Q: The target is an iron-siderophore binding lipoprotein from Nonomuraea: MAQLDAARAAHPEFAGQTAVVVSWYKNAVAPFTTTDVRGRLVTGIGLKGQPEIDKIAGGSFYTVLSPERIDLIDVDRISVIADRADQSALKNVELFANLPAVKNGKVSYLLDSEGPAIGAAISQGTLLSLPYAIDELVKSVGQG

The starting nanobody, numbered sequentially like the target, is: EVQLVESGGGLVQAGGSLRLSCVASGINLDDFPIAWYRQPPGNERDWVATIFLDDIDYADSVKGRFTVSRDNAKNTLYLQMNSLEPEDTATYYCWDRFLSIWGQGTLVTVSS

This is the structural model for those sequences.
């Protein structure tokens, strides 16, 4: 994937940093594993996954965390897939707001069912959507 | 592979009722916020309702007329639509909010 190689070359600072992609709705968070399409895009642009999420998922491509386990997404960078109302609600969740990645501006907020639906593009991972998804993910993560 | 398959759409007279089904495979619907959306002809998709655990939210335009329920043994979500109006004409989709997976949709046509 020449596009992924270009992203890694443009962002050498990603190397060694951990990242996770999560979906969020109300008080539930669903992180994706490194074997899921969303996790593979994250590692494909040079970031590392969160091994504890892969363990908890037990071979699944995702898990769902109770709110008190938000510590499991205490990683260097977080990409949140959620629509606008859920993103706004999440910013008011104190355990989330206190994560170092949030305080350090290392969180990407990606829309899903609303446009521009970068989260949906990442989740679908089709030949038509994938180049767009990679570019937008890199832009979003690189802002931090 | 995770799939959502809607069924139960059709032609119905105004004032009538129809029940849609969304059958899931590859996941337990219990674990996920699942939404019903609809897309009227030539328009964008509109949110209808979302169920997550025991929490059900409805769009104002369907409150009191539409009811969501779930049969966990059949891994199926239902949308009971009563007092249908021509404005309810749309393709109805179920959507897994966490996984961002849409069904193929089922067409509902409400004639006056």
């Amino acid at each position: 994937m020449a596009q992924l190689d270009a992203a890694r070359a443009a962002h050498p600072e990603f190397a060694g940093q951990t990242a996770v992609v999560v979906s969020w709705y109300k008080n539930a968070v669903a992180p994706f594993t490194t074997t899921d399409v969303r996790g593979r895009l994250v590692t494909g642009i040079g970031l590392k996954g969160q091994p504890e999420i892969d363990k908890i998922a037990g071979g699944s491509f995702y898990t769902v965390l109770s709110p008190e386990r938000i510590d499991l997404i205490d990683v260097d960078r977080i990409s949140v897939i959620a629509d606008r109302a859920d993103q706004s609600a999440l910013k008011n969740v104190e355990l989330f707001a206190n994560l170092p990645a949030v305080k350090n501006g290392k969180v990407s907020y990606l829309l899903d069912s609303e446009g521009p639906a970068i989260g949906a593009a990442i989740s679908q991972g089709t030949l038509l959507s994938l180049p767009y998804a990679i570019d937008e993910l890199v832009k979003s993560v690189g802002q931090g | 592979e995770v799939q959502l398959v809607e069924s139960g759409g059709g032609l119905v007279q105004a004032g009538g009722s129809l029940r849609l089904s969304c059958v899931a495979s590859g996941i337990n619907l219990d674990d996920f916020p699942i939404a019903w959306y609809r897309q009227p002809p030539g328009n964008e998709r509109d949110w209808v309702a979302t169920i997550f655990l025991d929490d059900i939210d409805y769009a104002d335009s369907v409150k009191g007329r539409f009811t969501v329920s779930r049969d966990n043994a059949k891994n199926t979500l239902y949308l009971q639509m009563n007092s249908l109006e021509p404005e309810d004409t749309a393709t109805y989709y179920c959507w897994d909010r966490f996984l961002s997976i849409w069904g193929q949709g089922t067409l509902v046509t409400v004639s006056s």

A: All structures and binding effects here are computed rather than measured.

Q: The first step is P33->F, F52->L, D55->K and L99->T. On the target, P33 touches Y25, F52 touches Y25 and A28, D55 pairs with K26, and L99 meets F32, R38, F61 and Y62. How does this rank against the starting design, our template?

A: Far below it in predicted binding, and no reliable pose emerges. Lysine may repel target K26 and threonine may cover the aromatic rings poorly, but the effects cannot be separated.

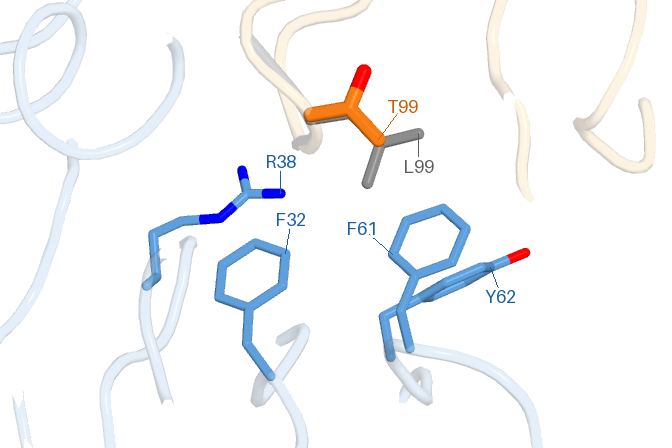
L99->T laid onto the earlier pose, with the old side chain gray, the new orange, and target F32, R38, F61 and Y62 blue. Only one of the repeated predictions is pictured each time, with dashes for its possible hydrogen bonds; the discussion ignores those that don't recur across predictions.

Q: Binder L29 has no steady target contact. Does L29->V bind more tightly or more loosely?

A: Neither; predicted binding is similar, so the template stays. Valine also makes no steady contact, which may explain this, although binder F98 loses target V64 and binder L99 loses its hydrogen bond to target R38.

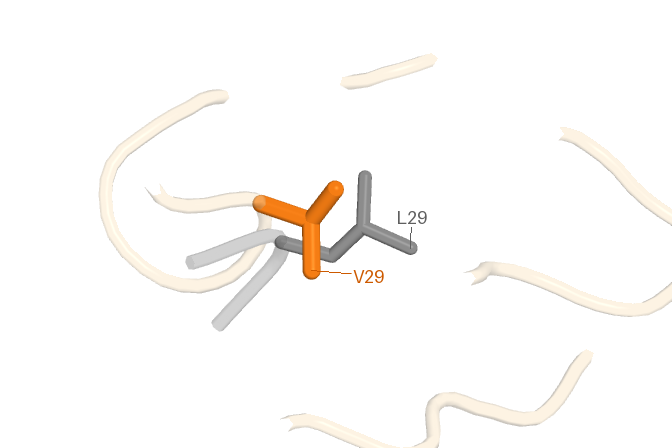
L29->V, with no target residue close enough to draw.

Q: Next come D57->A, W95->L, F98->E and S100->G. On the target, D57 pairs with K26, W95 touches D112 and S113, S100 hydrogen-bonds to D112, and F98 nestles among S23, W24, Y25, A28, A30 and V64. Would binding be worse or better?

A: Far worse, by prediction, with no dependable pose. Putting a charge into F98's largely nonpolar site is a plausible cause, though it is not isolated.

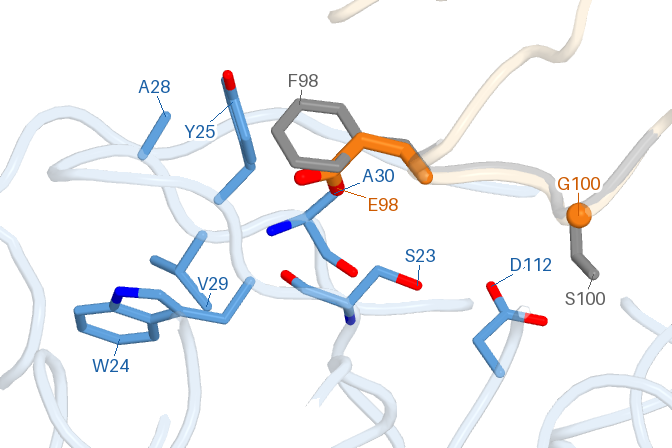
F98->E and S100->G laid onto the earlier pose, near target S23, W24, Y25, A28, A30 and D112.

Q: Binder F32 and P33, in CDR1, lie against target Y62 and Y25 respectively, while S100, in CDR3, bonds to target D112. Should F32->M, P33->G and S100->N bind worse than the template?

A: No, they are predicted to bind better, and become the template. The new residues only graze the target, but the pose shifts. Binder N28 gains a backbone hydrogen bond to target S60 and binder F52 reaches target K26 and V64, while binder R97 loses its salt bridge to target D83. The gain may come from this reseating.

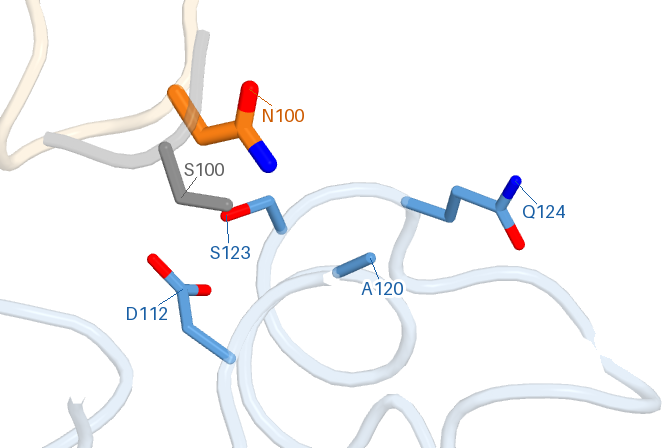
S100->N with target D112, A120, S123 and Q124.

Q: Now G26->Y, D31->N, D54->T and I56->L. Binder G26 brushes target F61, D31 hydrogen-bonds to target T63, and the other two, in CDR2, lack steady contacts. Where does this rank?

A: Above the template in predicted binding, so all four carry forward. Binder Y26 rests on target F61 and makes a backbone hydrogen bond to target S60, a likely source of the gain. Binder N31 only skims target Y62, T63 and V64; T54 and L56 remain uninvolved.

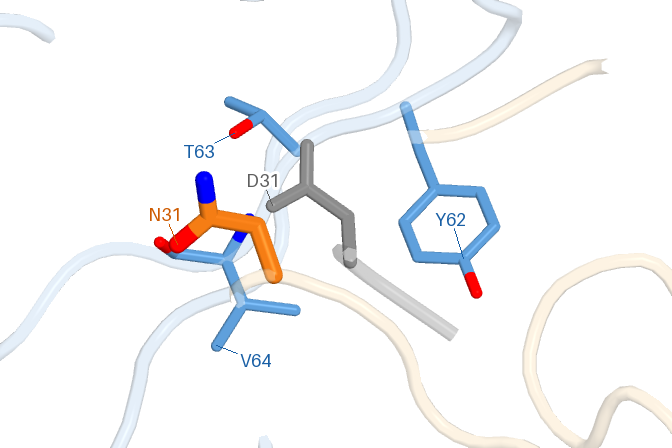
D31->N with target Y62, T63 and V64.

Q: Y26->G alone reverts the residue touching target S60 and F61. Tighter or looser?

A: Looser, the prediction says. Glycine holds neither contact, supporting the idea that the tyrosine ring anchors CDR1 on target F61.

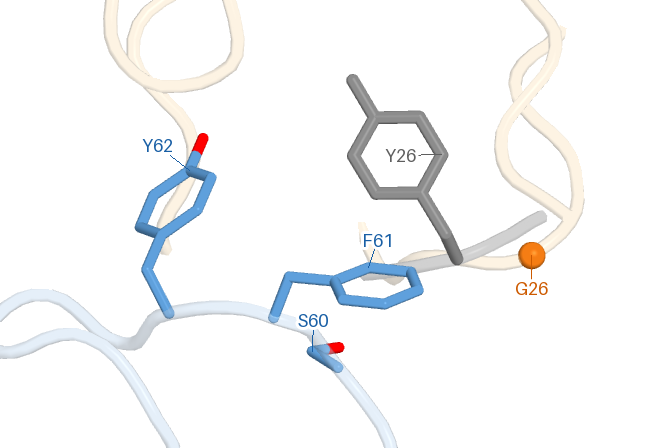
Y26->G with target S60, F61 and Y62.

Q: Consider Y26->R, G33->R, D55->T and L99->F. On the target, Y26 meets S60 and F61, G33 has a backbone hydrogen bond to Y62, D55 grazes K26, and L99 lies against F61 and Y62. Would this help or hurt?

A: It is predicted to hurt greatly, and no trustworthy pose results. Arginine may crowd the space at binder position 33, and the useful Y26 ring is gone, but any of the four could contribute.

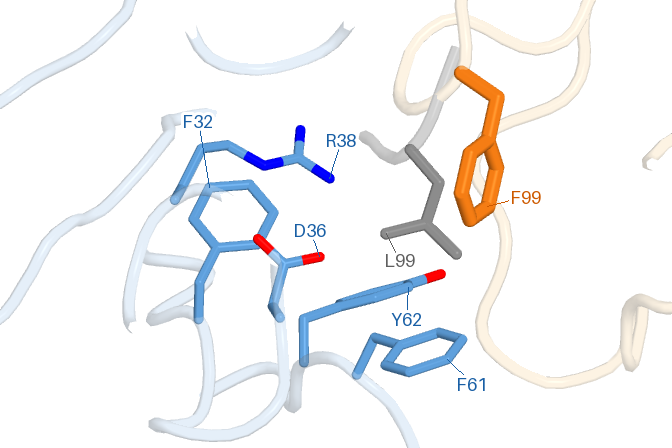
L99->F with target F32, D36, R38, F61 and Y62.

Q: What about Y26->G, N31->L, G33->N and T54->E? Binder Y26 and G33 have those same contacts, N31 skims target Y62 to V64, and T54 has no steady partner. Should binding be worse?

A: Yes, predicted binding is worse. Binder G26 only brushes target F61, N33 lies on target Y25 instead of bonding to Y62, and L31 and E54 add no contacts. Losing the tyrosine may be explanation enough.

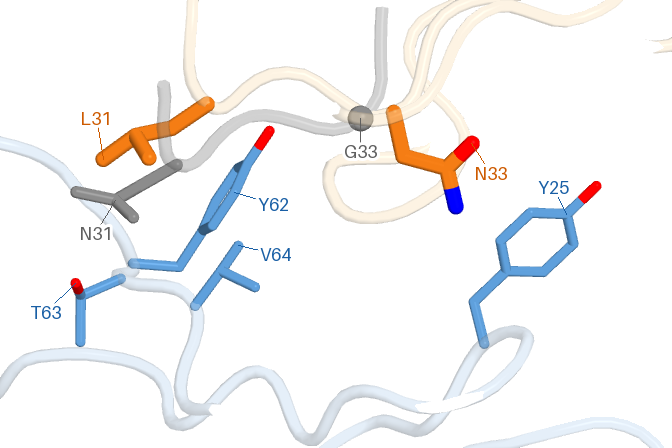
N31->L and G33->N with target Y25, Y62, T63 and V64.

Q: How does N31->L rank alone, given asparagine's light touch on target Y62, T63 and V64?

A: Level with the template in predicted binding, so it is not kept. Leucine touches them just as lightly, and binder L99 gains target F32. This substitution probably did not drive the previous loss.

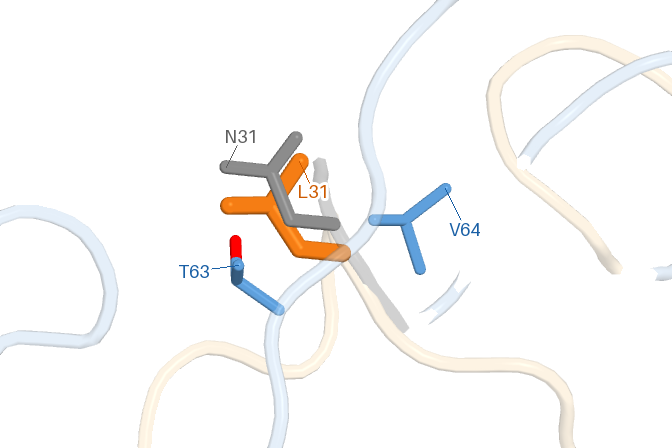
N31->L with target T63 and V64.

Q: Next are N31->A, D57->P and L99->I. Binder N31 skims that same stretch, D57 forms a salt bridge with target K26, and L99 touches target F61 and Y62. Is binding tighter or looser?

A: Much looser, as modelled. Binder A31 settles on target T63, but P57 scarcely reaches target K26, and I99 keeps only target Y62. The lost charge pair, proline's backbone constraint or isoleucine's different branching could each matter.

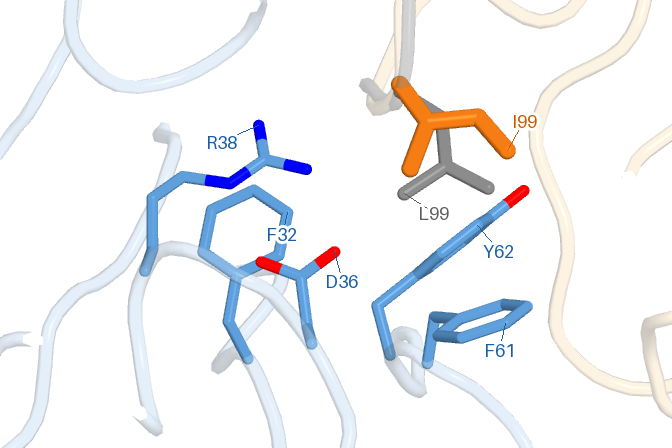
L99->I with target F32, D36, R38, F61 and Y62.

Q: Would L99->Y alone, replacing the leucine on target F61 and Y62, be worse or better?

A: Neither, by prediction, so leucine stays. Tyrosine contacts target F32, D36, R38, Y62 and S123, with hydrogen bonds to D36, R38 and S123. Losses elsewhere may offset this: binder F52 leaves target A28 and V64, and binder G33 loses its bond to target Y62.

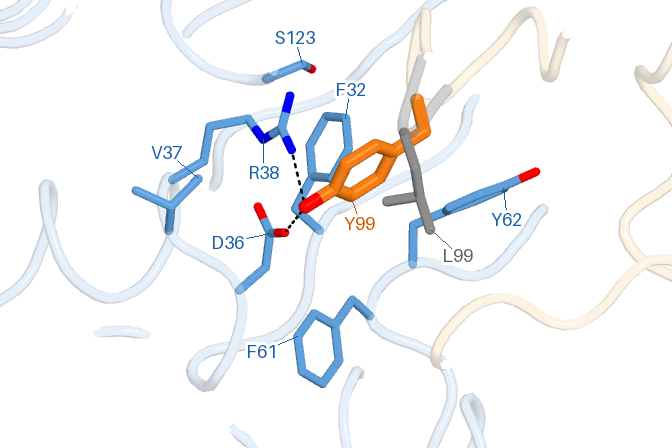
L99->Y with target F32, D36, R38, F61, Y62 and S123.

Q: Take D55->E, L99->S and N100->Y. On the target, D55 grazes K26, L99 covers F61 and Y62, and N100 touches S123. Should we expect worse binding?

A: Yes, far worse in the prediction. Binder Y100 spreads over target D112, S113 and A120, but E55 has no steady contact and S99 makes only a backbone hydrogen bond to target S123. Uncovering the aromatic patch may outweigh the additions.

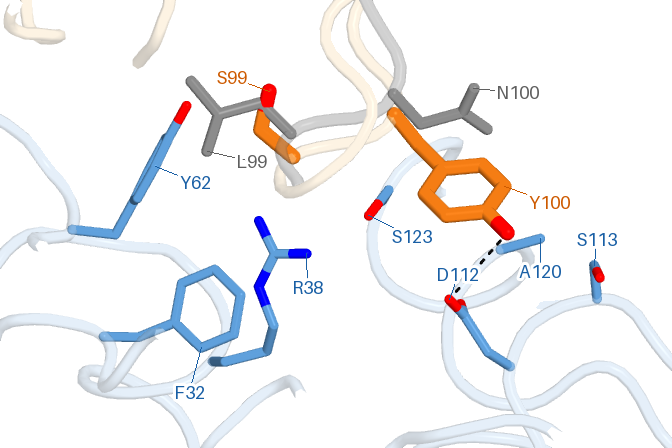
L99->S and N100->Y with target F32, Y62, D112, S113, A120 and S123.

Q: Binder I34, in CDR1, has no steady target contact. Where does I34->A rank?

A: Above the template in predicted binding, and it carries forward. Alanine has no steady contact either. Binder Y26 gains a backbone-to-backbone hydrogen bond with target F61, and binder D55 takes over from D57 in pairing with target K26, while binder G33 and F98 lose backbone bonds. A smaller side chain may let the loops settle differently, though the contacts give no direct explanation.

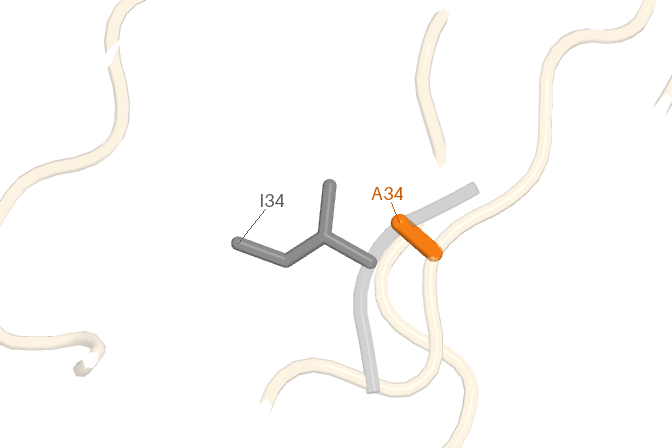
I34->A, with no target residue close enough to draw.

Q: Binder G33 now just brushes target Y62. Does G33->D tighten or loosen binding?

A: It is predicted to loosen it greatly. Aspartate presses on target Y25, and binder D55 loses its packing against target K26. A carboxylate beside that ring probably sheds water without finding a compensating charge.

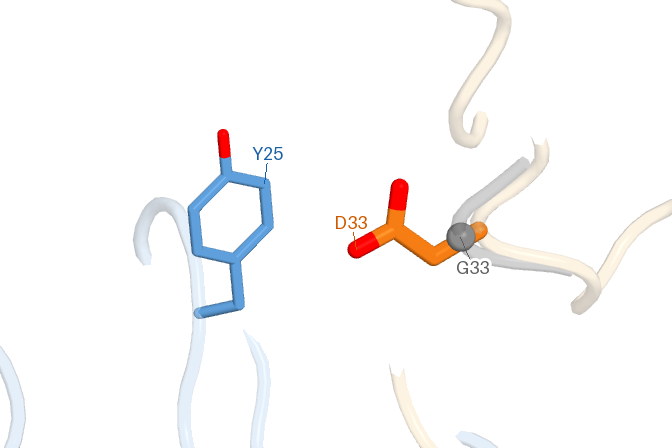
G33->D with target Y25.

Q: On the target, binder I27 rests on Y62, T50 grazes Y25, and D55 pairs with K26. Would I27->S, T50->A and D55->W be worse or better?

A: Far worse, as computed. Binder S27 makes a backbone hydrogen bond to target S60 instead, A50 has no steady contact, and W55 touches target K26 without a salt bridge. Losing both nonpolar packing and a charge pair is a likely cause.

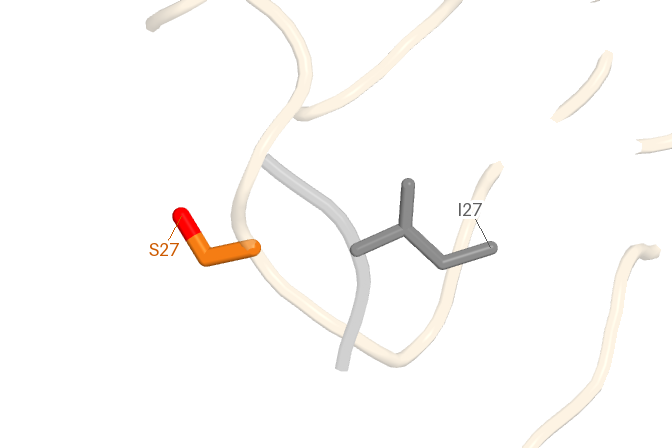
I27->S, with the old binder laid onto the new pose and no target residue close enough to draw.

Q: Which design is best overall?

A: The one carrying G26->Y, D31->N, F32->M, P33->G, I34->A, D54->T, I56->L and S100->N. It is predicted to bind far better than the start, with a confidently modelled interface: EVQLVESGGGLVQAGGSLRLSCVASYINLDNMGAAWYRQPPGNERDWVATIFLTDLDYADSVKGRFTVSRDNAKNTLYLQMNSLEPEDTATYYCWDRFLNIWGQGTLVTVSS

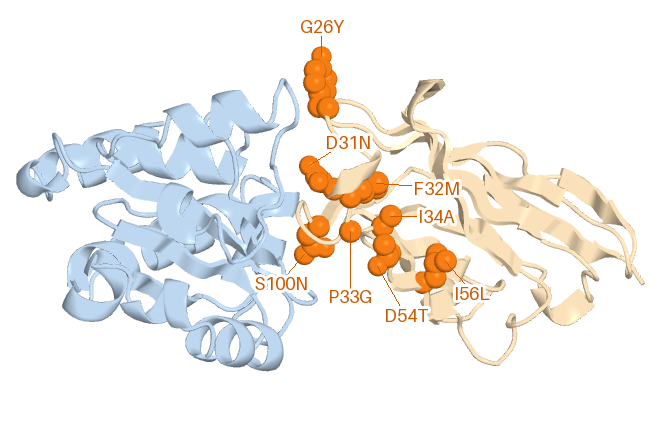
The final complex, with the target pale blue, the binder pale orange, and side chains that differ from the start as orange spheres.

Q: What does this target want from a binder?

A: The predictions favor covering its aromatic residues with nonpolar or aromatic side chains: binder Y26 on target F61, I27 on target Y62, F52 and F98 around target Y25, and L99 on target F32 and Y62. Of these, only Y26 has its benefit isolated, and tyrosine serves about as well as leucine at 99.

Around that core, they favor complementary polar partners: binder D55 for target K26, R97 for target D86, D96 for target Y62, and N100 for target D112. They also favor small residues at binder positions 33 and 34, while 29 and 31 tolerate the single substitutions tried.

The clearest things to avoid are aspartate at binder position 33 and glycine at 26. A charge at 98, small polar residues at 99 and losing the acidic partner of target K26 also look unfavorable, though that evidence comes only from combined substitutions.